Student: A loop cysteine marks the site on our target, the probable chemoreceptor glutamine deamidase CheD from the Telluria group. The design is a 63-residue minibinder.

Target: MSDAKPIDIFLMPGDYFVGDERYRVRTLLGSCVSITLWHPALRIGAMSHFLLPGHGRRKNDRPADKPGMYGVDAMELMIEGMARHGVPLMQCQGKIFGGGAMFPRSEKVRDIGTQNGDCARSMLQQYGIHVVSESLYGEGHRQLIFTIRNGEVLSRQVPPDSAQERWSNAGRRAKA

Starting binder: NAAVIATQRYIRELIAHIQEVKDADEGDEDMSDDDKKEKELLLLAMYISLPVLIRVLIAQMAQ

How should I read the results?

Tutor: The structures are computed, so every effect on binding is a prediction, with no measurement behind it.

Student: The first round is A16K/H17Q, in binder helix 1. A16 has no steady contact, while H17 hydrogen-bonds to the backbone of target N60 and rests against N60, P63 and M69.

Tutor: The pair is predicted to be very harmful, leaving no reliable binding arrangement. Losing the histidine's contacts may matter, but the mutations cannot be separated.

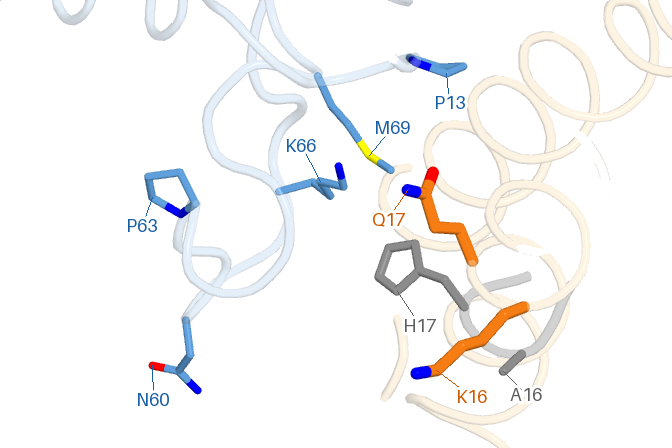
A16K/H17Q near target N60, P63 and M69, with old side chains gray, new ones orange and target residues blue. Only one of the repeated predictions is pictured each time, with dashes for its possible hydrogen bonds; some don't hold up in repeat predictions, and the text doesn't count them.

Student: What about E38R, in helix 2? The glutamate forms a salt bridge with target R57 but lies near the negative D61.

Tutor: This is predicted to be very harmful, and the binder's placement becomes uncertain. Turning attraction to R57 into repulsion is a plausible cause in this setting.

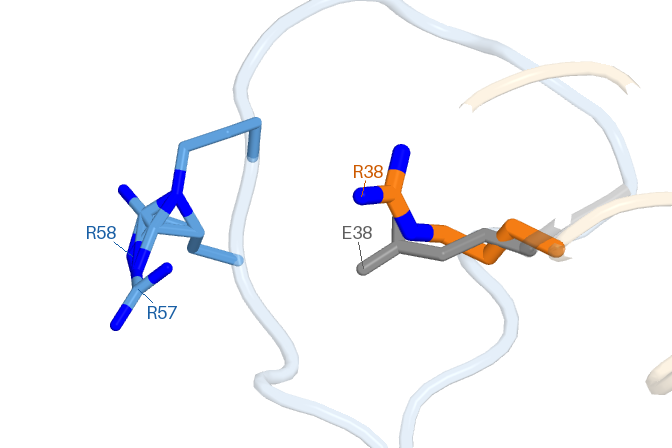
E38R beside target R57 and R58.

Student: And E38D/L41A? E38 has that salt bridge, and L41 lies against target L52 and I112.

Tutor: The prediction is again very harmful, with no dependable complex. The charge survives, but shortening both side chains could weaken the bridge and the hydrophobic packing together.

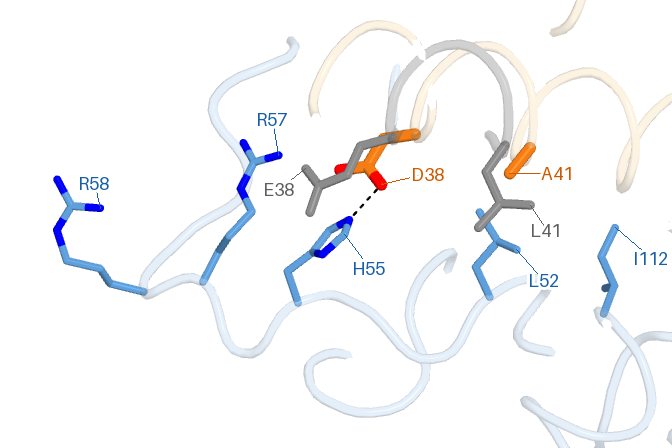
E38D/L41A with target L52, R57 and I112.

Student: Next is Y10R/M46I. Y10, in helix 1, touches target M12, P13 and K66 and hydrogen-bonds to P13's backbone. M46, in helix 2, meets target M69.

Tutor: Together they are predicted to be harmful. The binder shifts, putting R10 against target F10 and M12, and I46 against target L51. H17 loses target P63 and L42 loses target Y70, which may contribute.

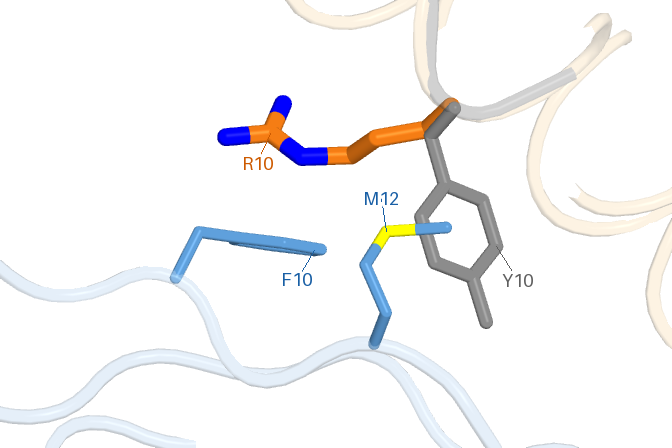
Y10R near target F10 and M12, with the old binder overlaid on the new pose.

Student: How does E13M/M46P fare? E13, in helix 1, sits near the like-charged target D65, and M46 touches target M69.

Tutor: It is predicted to be very harmful, and no credible pose emerges. Proline may disrupt helix 2, obscuring any benefit from removing the repulsion.

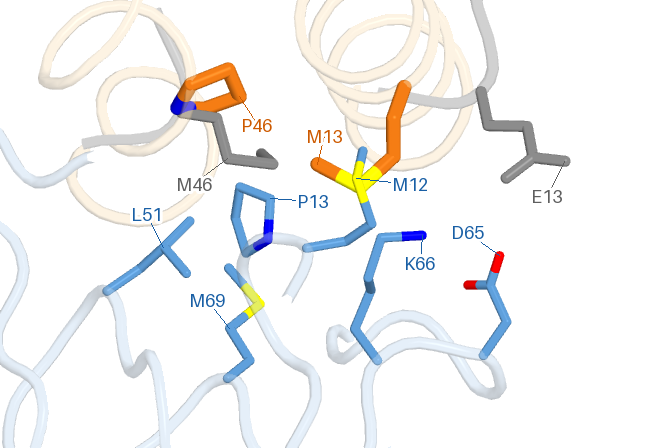
E13M/M46P with target M12, D65 and M69.

Student: Suppose we combine Y10R/E38R, replacing the tyrosine on target M12, P13 and K66 and the glutamate paired with target R57?

Tutor: That is predicted to be helpful and becomes the current lead. The binder shifts: R10 meets target F10 and M12, R38 grazes target H55, R57, D61 and Y70, and binder E20 and V21 reach target P63. Since E38R alone scored poorly, its effect seems to depend on residue 10, perhaps through the new placement.

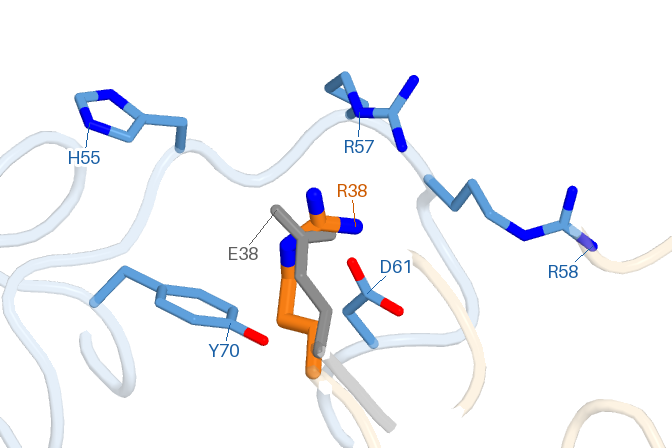
E38R among target H55, R57, D61 and Y70.

Student: From that lead, what does R55W do? This helix 2 arginine only brushes target M102, P160 and D161.

Tutor: It is predicted to be very harmful. Tryptophan reaches target H141 and V158, but binder E20 and V21 leave target P63, and D25 loses a hydrogen bond to target N60. The bulky ring may dislodge distant contacts.

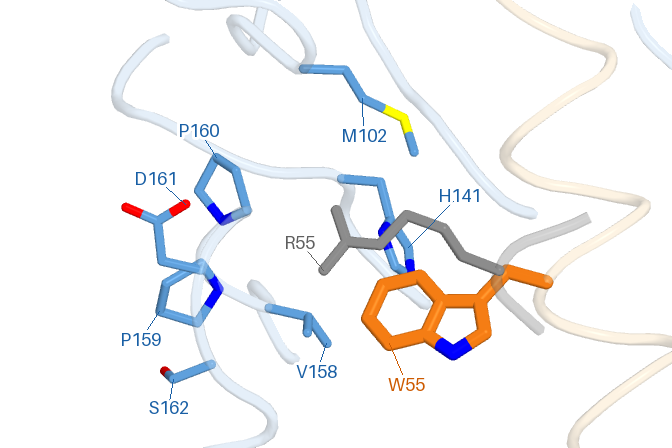
R55W near target M102, H141 and V158.

Student: And E13D/R55V? E13 now just grazes target M12, and R55 has those same light contacts.

Tutor: The pair is predicted to be very harmful, with no trustworthy pose. Such light contacts explain little, though both replacements favor helices less than the originals.

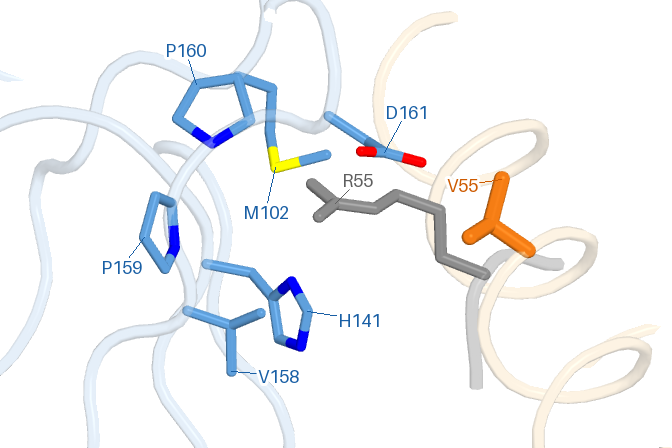
R55V near target M102, P160 and D161, with the variant overlaid on the earlier pose.

Student: Then comes L42A, in helix 2, where leucine nestles against target L51, L52, D61 and M69.

Tutor: A very harmful change, by prediction, and the binder has no well-defined position. Alanine probably leaves this largely hydrophobic patch unfilled.

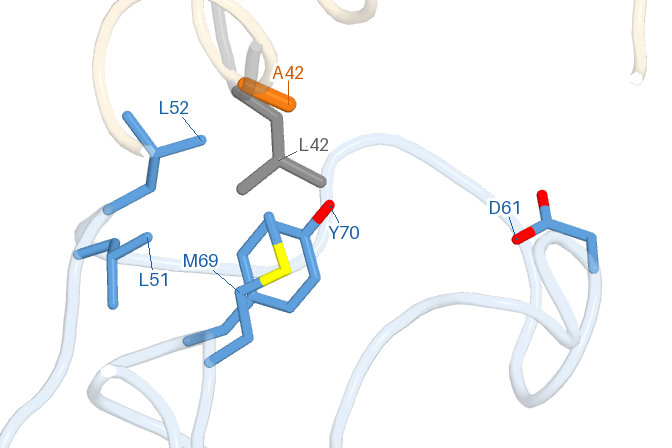
L42A facing target L51, L52, D61 and M69.

Student: What of L14F/E20F, in helix 1? L14 skims target M12 and P13. E20 touches target P63 and hydrogen-bonds to A64's backbone, near the negative D65.

Tutor: They are predicted to be very harmful. F14 settles on target M12 and P13, but F20 finds no steady partner, and binder V21, A24 and D25 lose contacts. Loosening from the target loop around P63 may outweigh the gain.

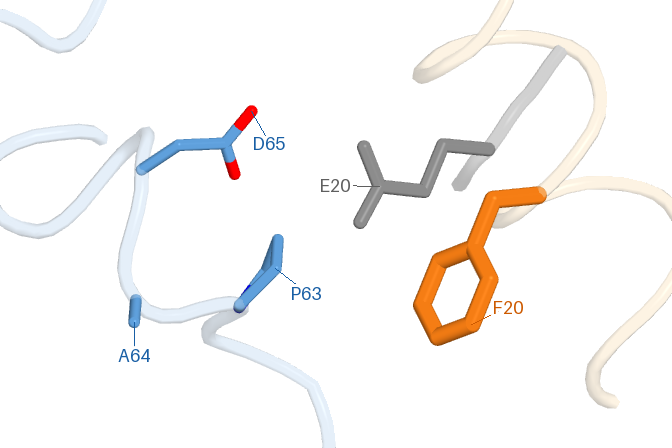
E20F beside target P63, A64 and D65.

Student: How about A45F? This helix 2 alanine sits against target L51 and L52.

Tutor: Phenylalanine is predicted to be very harmful, and no convincing complex forms. The helix probably lies too close to the target to admit a ring.

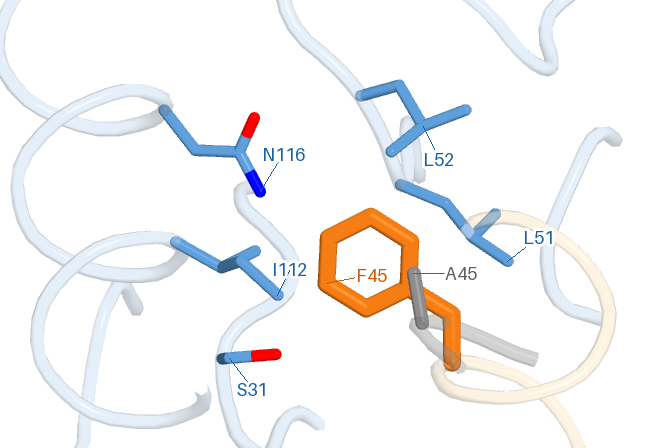
A45F with target S31, L51, L52 and I112.

Student: And L14I, at the leucine that skims target M12 and P13?

Tutor: This too is predicted to be very harmful, leaving the pose unresolved. The contacts don't explain it, although branching next to the backbone could disturb helix packing.

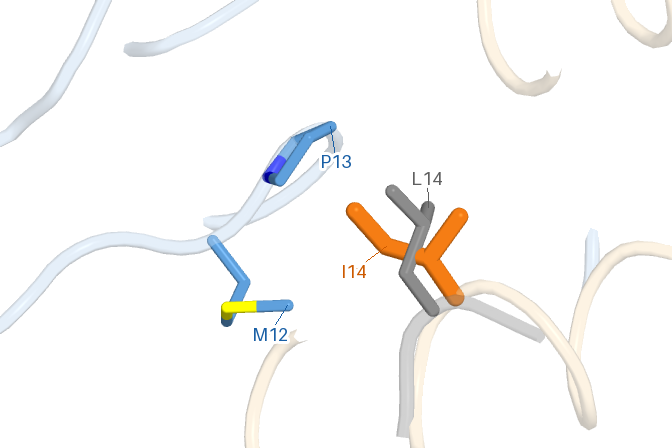
L14I near target M12 and P13, with the variant overlaid on the earlier pose.

Student: Now H17N. In the current lead, the histidine touches target P63 and K66.

Tutor: The mutation is predicted to be helpful, and we carry it forward. N17 keeps target K66 and binder E13 packs against target M12. Binder E20 and V21 lose target P63, but E20 also escapes target D65. Less repulsion may contribute.

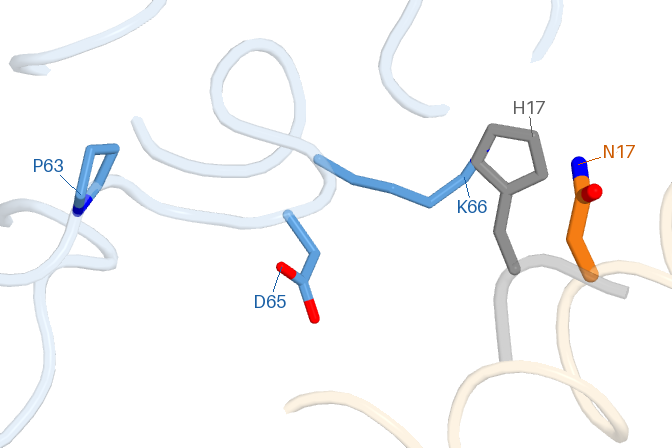
H17N beside target P63, D65 and K66.

Student: What does D25V do? This binder loop residue currently has no steady target contact.

Tutor: It is predicted to be harmless, with no real gain, so the lead stands. Valine finds no partner either, and a new salt bridge between binder K39 and target D65 brings no evident advantage.

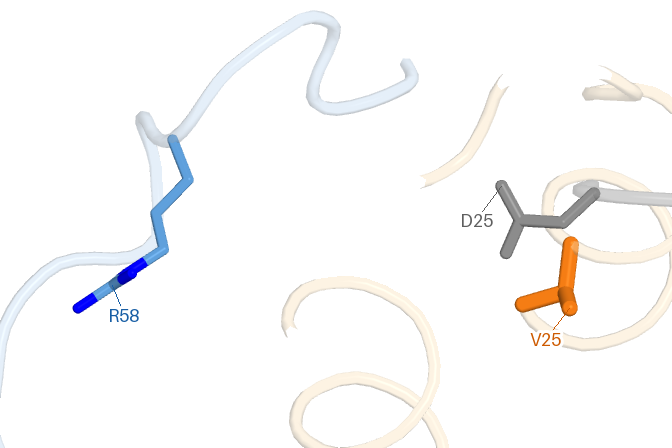
D25V near target R58.

Student: Next, K22A/M61L, in helices 1 and 2 respectively. Neither residue has a lasting target contact.

Tutor: The pair is predicted to be helpful and joins the lead. The replacements also lack steady contacts, so the interface offers no explanation. An effect on the binder's own fold is possible, from either mutation.

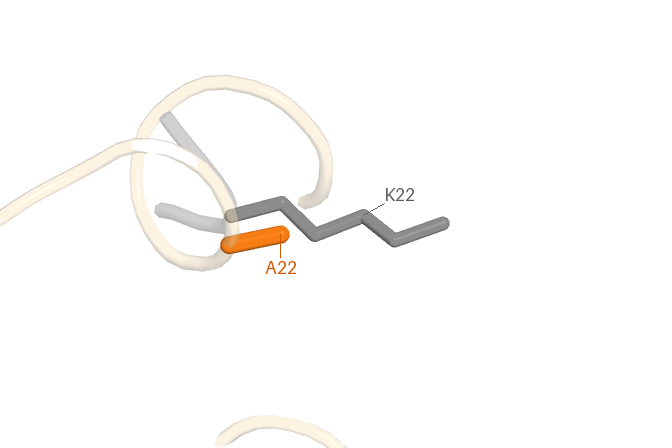
K22A, with no target residue close enough to draw.

Student: And P51Q? This proline lies within helix 2, against target F103.

Tutor: Glutamine is predicted to be helpful, giving a new lead. It retains target F103, while binder I48 gains target S31 and D28 forms a salt bridge with target R58. A45 loses target L52 and M46 loses target M69. Restoring a backbone hydrogen-bond donor may let the helix settle better.

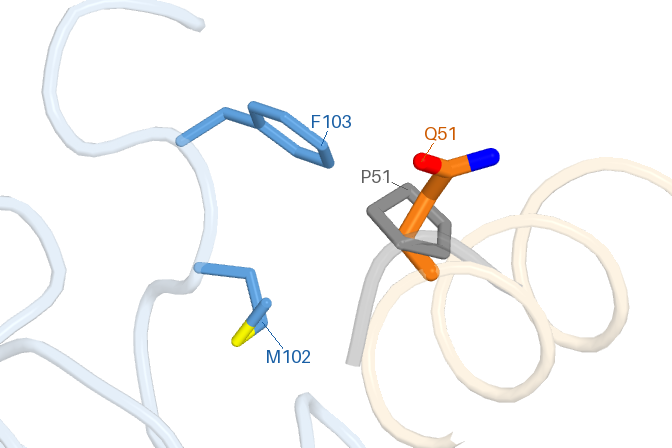
P51Q beside target M102 and F103.

Student: What happens with L42Q, where leucine now contacts target L51, L52 and M69?

Tutor: It is predicted to be harmful. Glutamine keeps target M69 and hydrogen-bonds to target R62 and D65, but loses both leucines. Binder D28 and D35 also lose salt bridges to target R58. Together with L42A, this suggests a need for hydrophobic bulk.

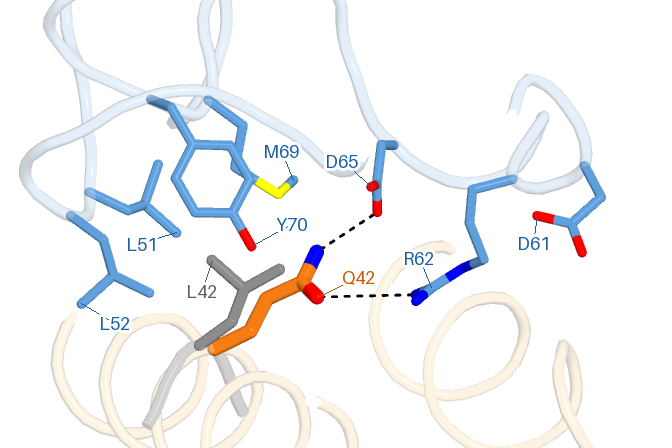
L42Q among target L51, L52, R62, D65 and M69.

Student: How about Q51M/V56I, in helix 2? Q51 touches target F103, and V56 touches target L28.

Tutor: The predicted effect is harmless but no improvement, so the lead is unchanged. Both keep their partners, while binder N17 gains a hydrogen bond to target D65 and I48 loses target S31. Extra hydrophobicity seems to add little here.

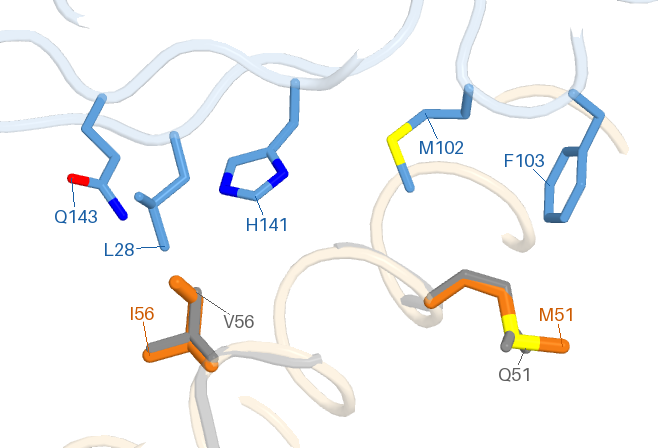
Q51M/V56I with target L28 and F103.

Student: And R55K, at the arginine brushing target M102, P160 and D161?

Tutor: Lysine is predicted to be harmless, performing about equally, and is not adopted. It grazes the same residues plus target P159, probably because it is similarly long, flexible and positive.

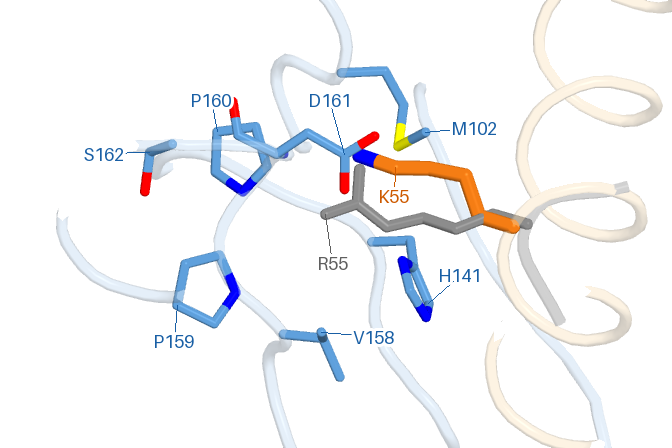
R55K near target M102, P159, P160 and D161.

Student: Which design comes out best overall?

Tutor: The one carrying Y10R/H17N/K22A/E38R/P51Q/M61L. It is predicted to be far better than the start, with a confidently modeled interface.

Final binder: NAAVIATQRRIRELIANIQEVADADEGDEDMSDDDKKRKELLLLAMYISLQVLIRVLIAQLAQ

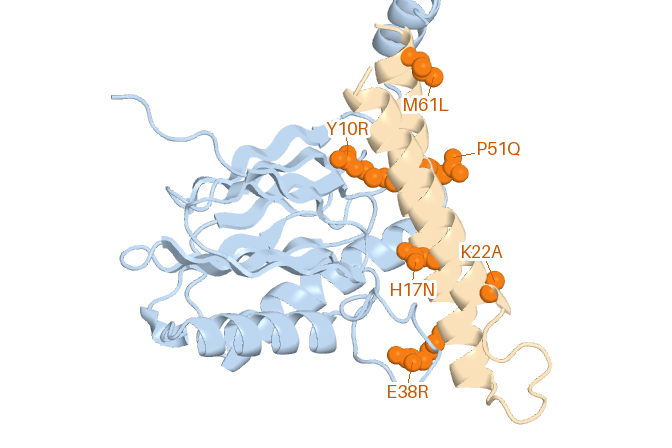
The final complex, with the target pale blue, the binder pale orange and side chains that differ from the start as orange spheres.

Student: So what does this target want from a binder?

Tutor: The predictions favor a hydrophobic face on helix 2. Binder L41, L42, A45 and M46 cover target L51, L52 and M69, while L44, I48, V52 and V56 extend toward target I112, M102 and L28. Position 42 favors leucine and 45 a small side chain. At 51, glutamine is preferred to proline against target F103, and 55 accepts either arginine or lysine.

Around that face, the models favor R10 and R38 together, a small polar N17 by target K66, and E20 beside the backbone of target A64. Acidic binder residues 25, 28, 34 and 35 pair with target R57 and R58, although D25 was replaceable in an earlier lead.

The predictions argue against large rings at 45 or 55, alanine or glutamine at 42, isoleucine at 14, and reversing the charge at 38 without the accompanying R10.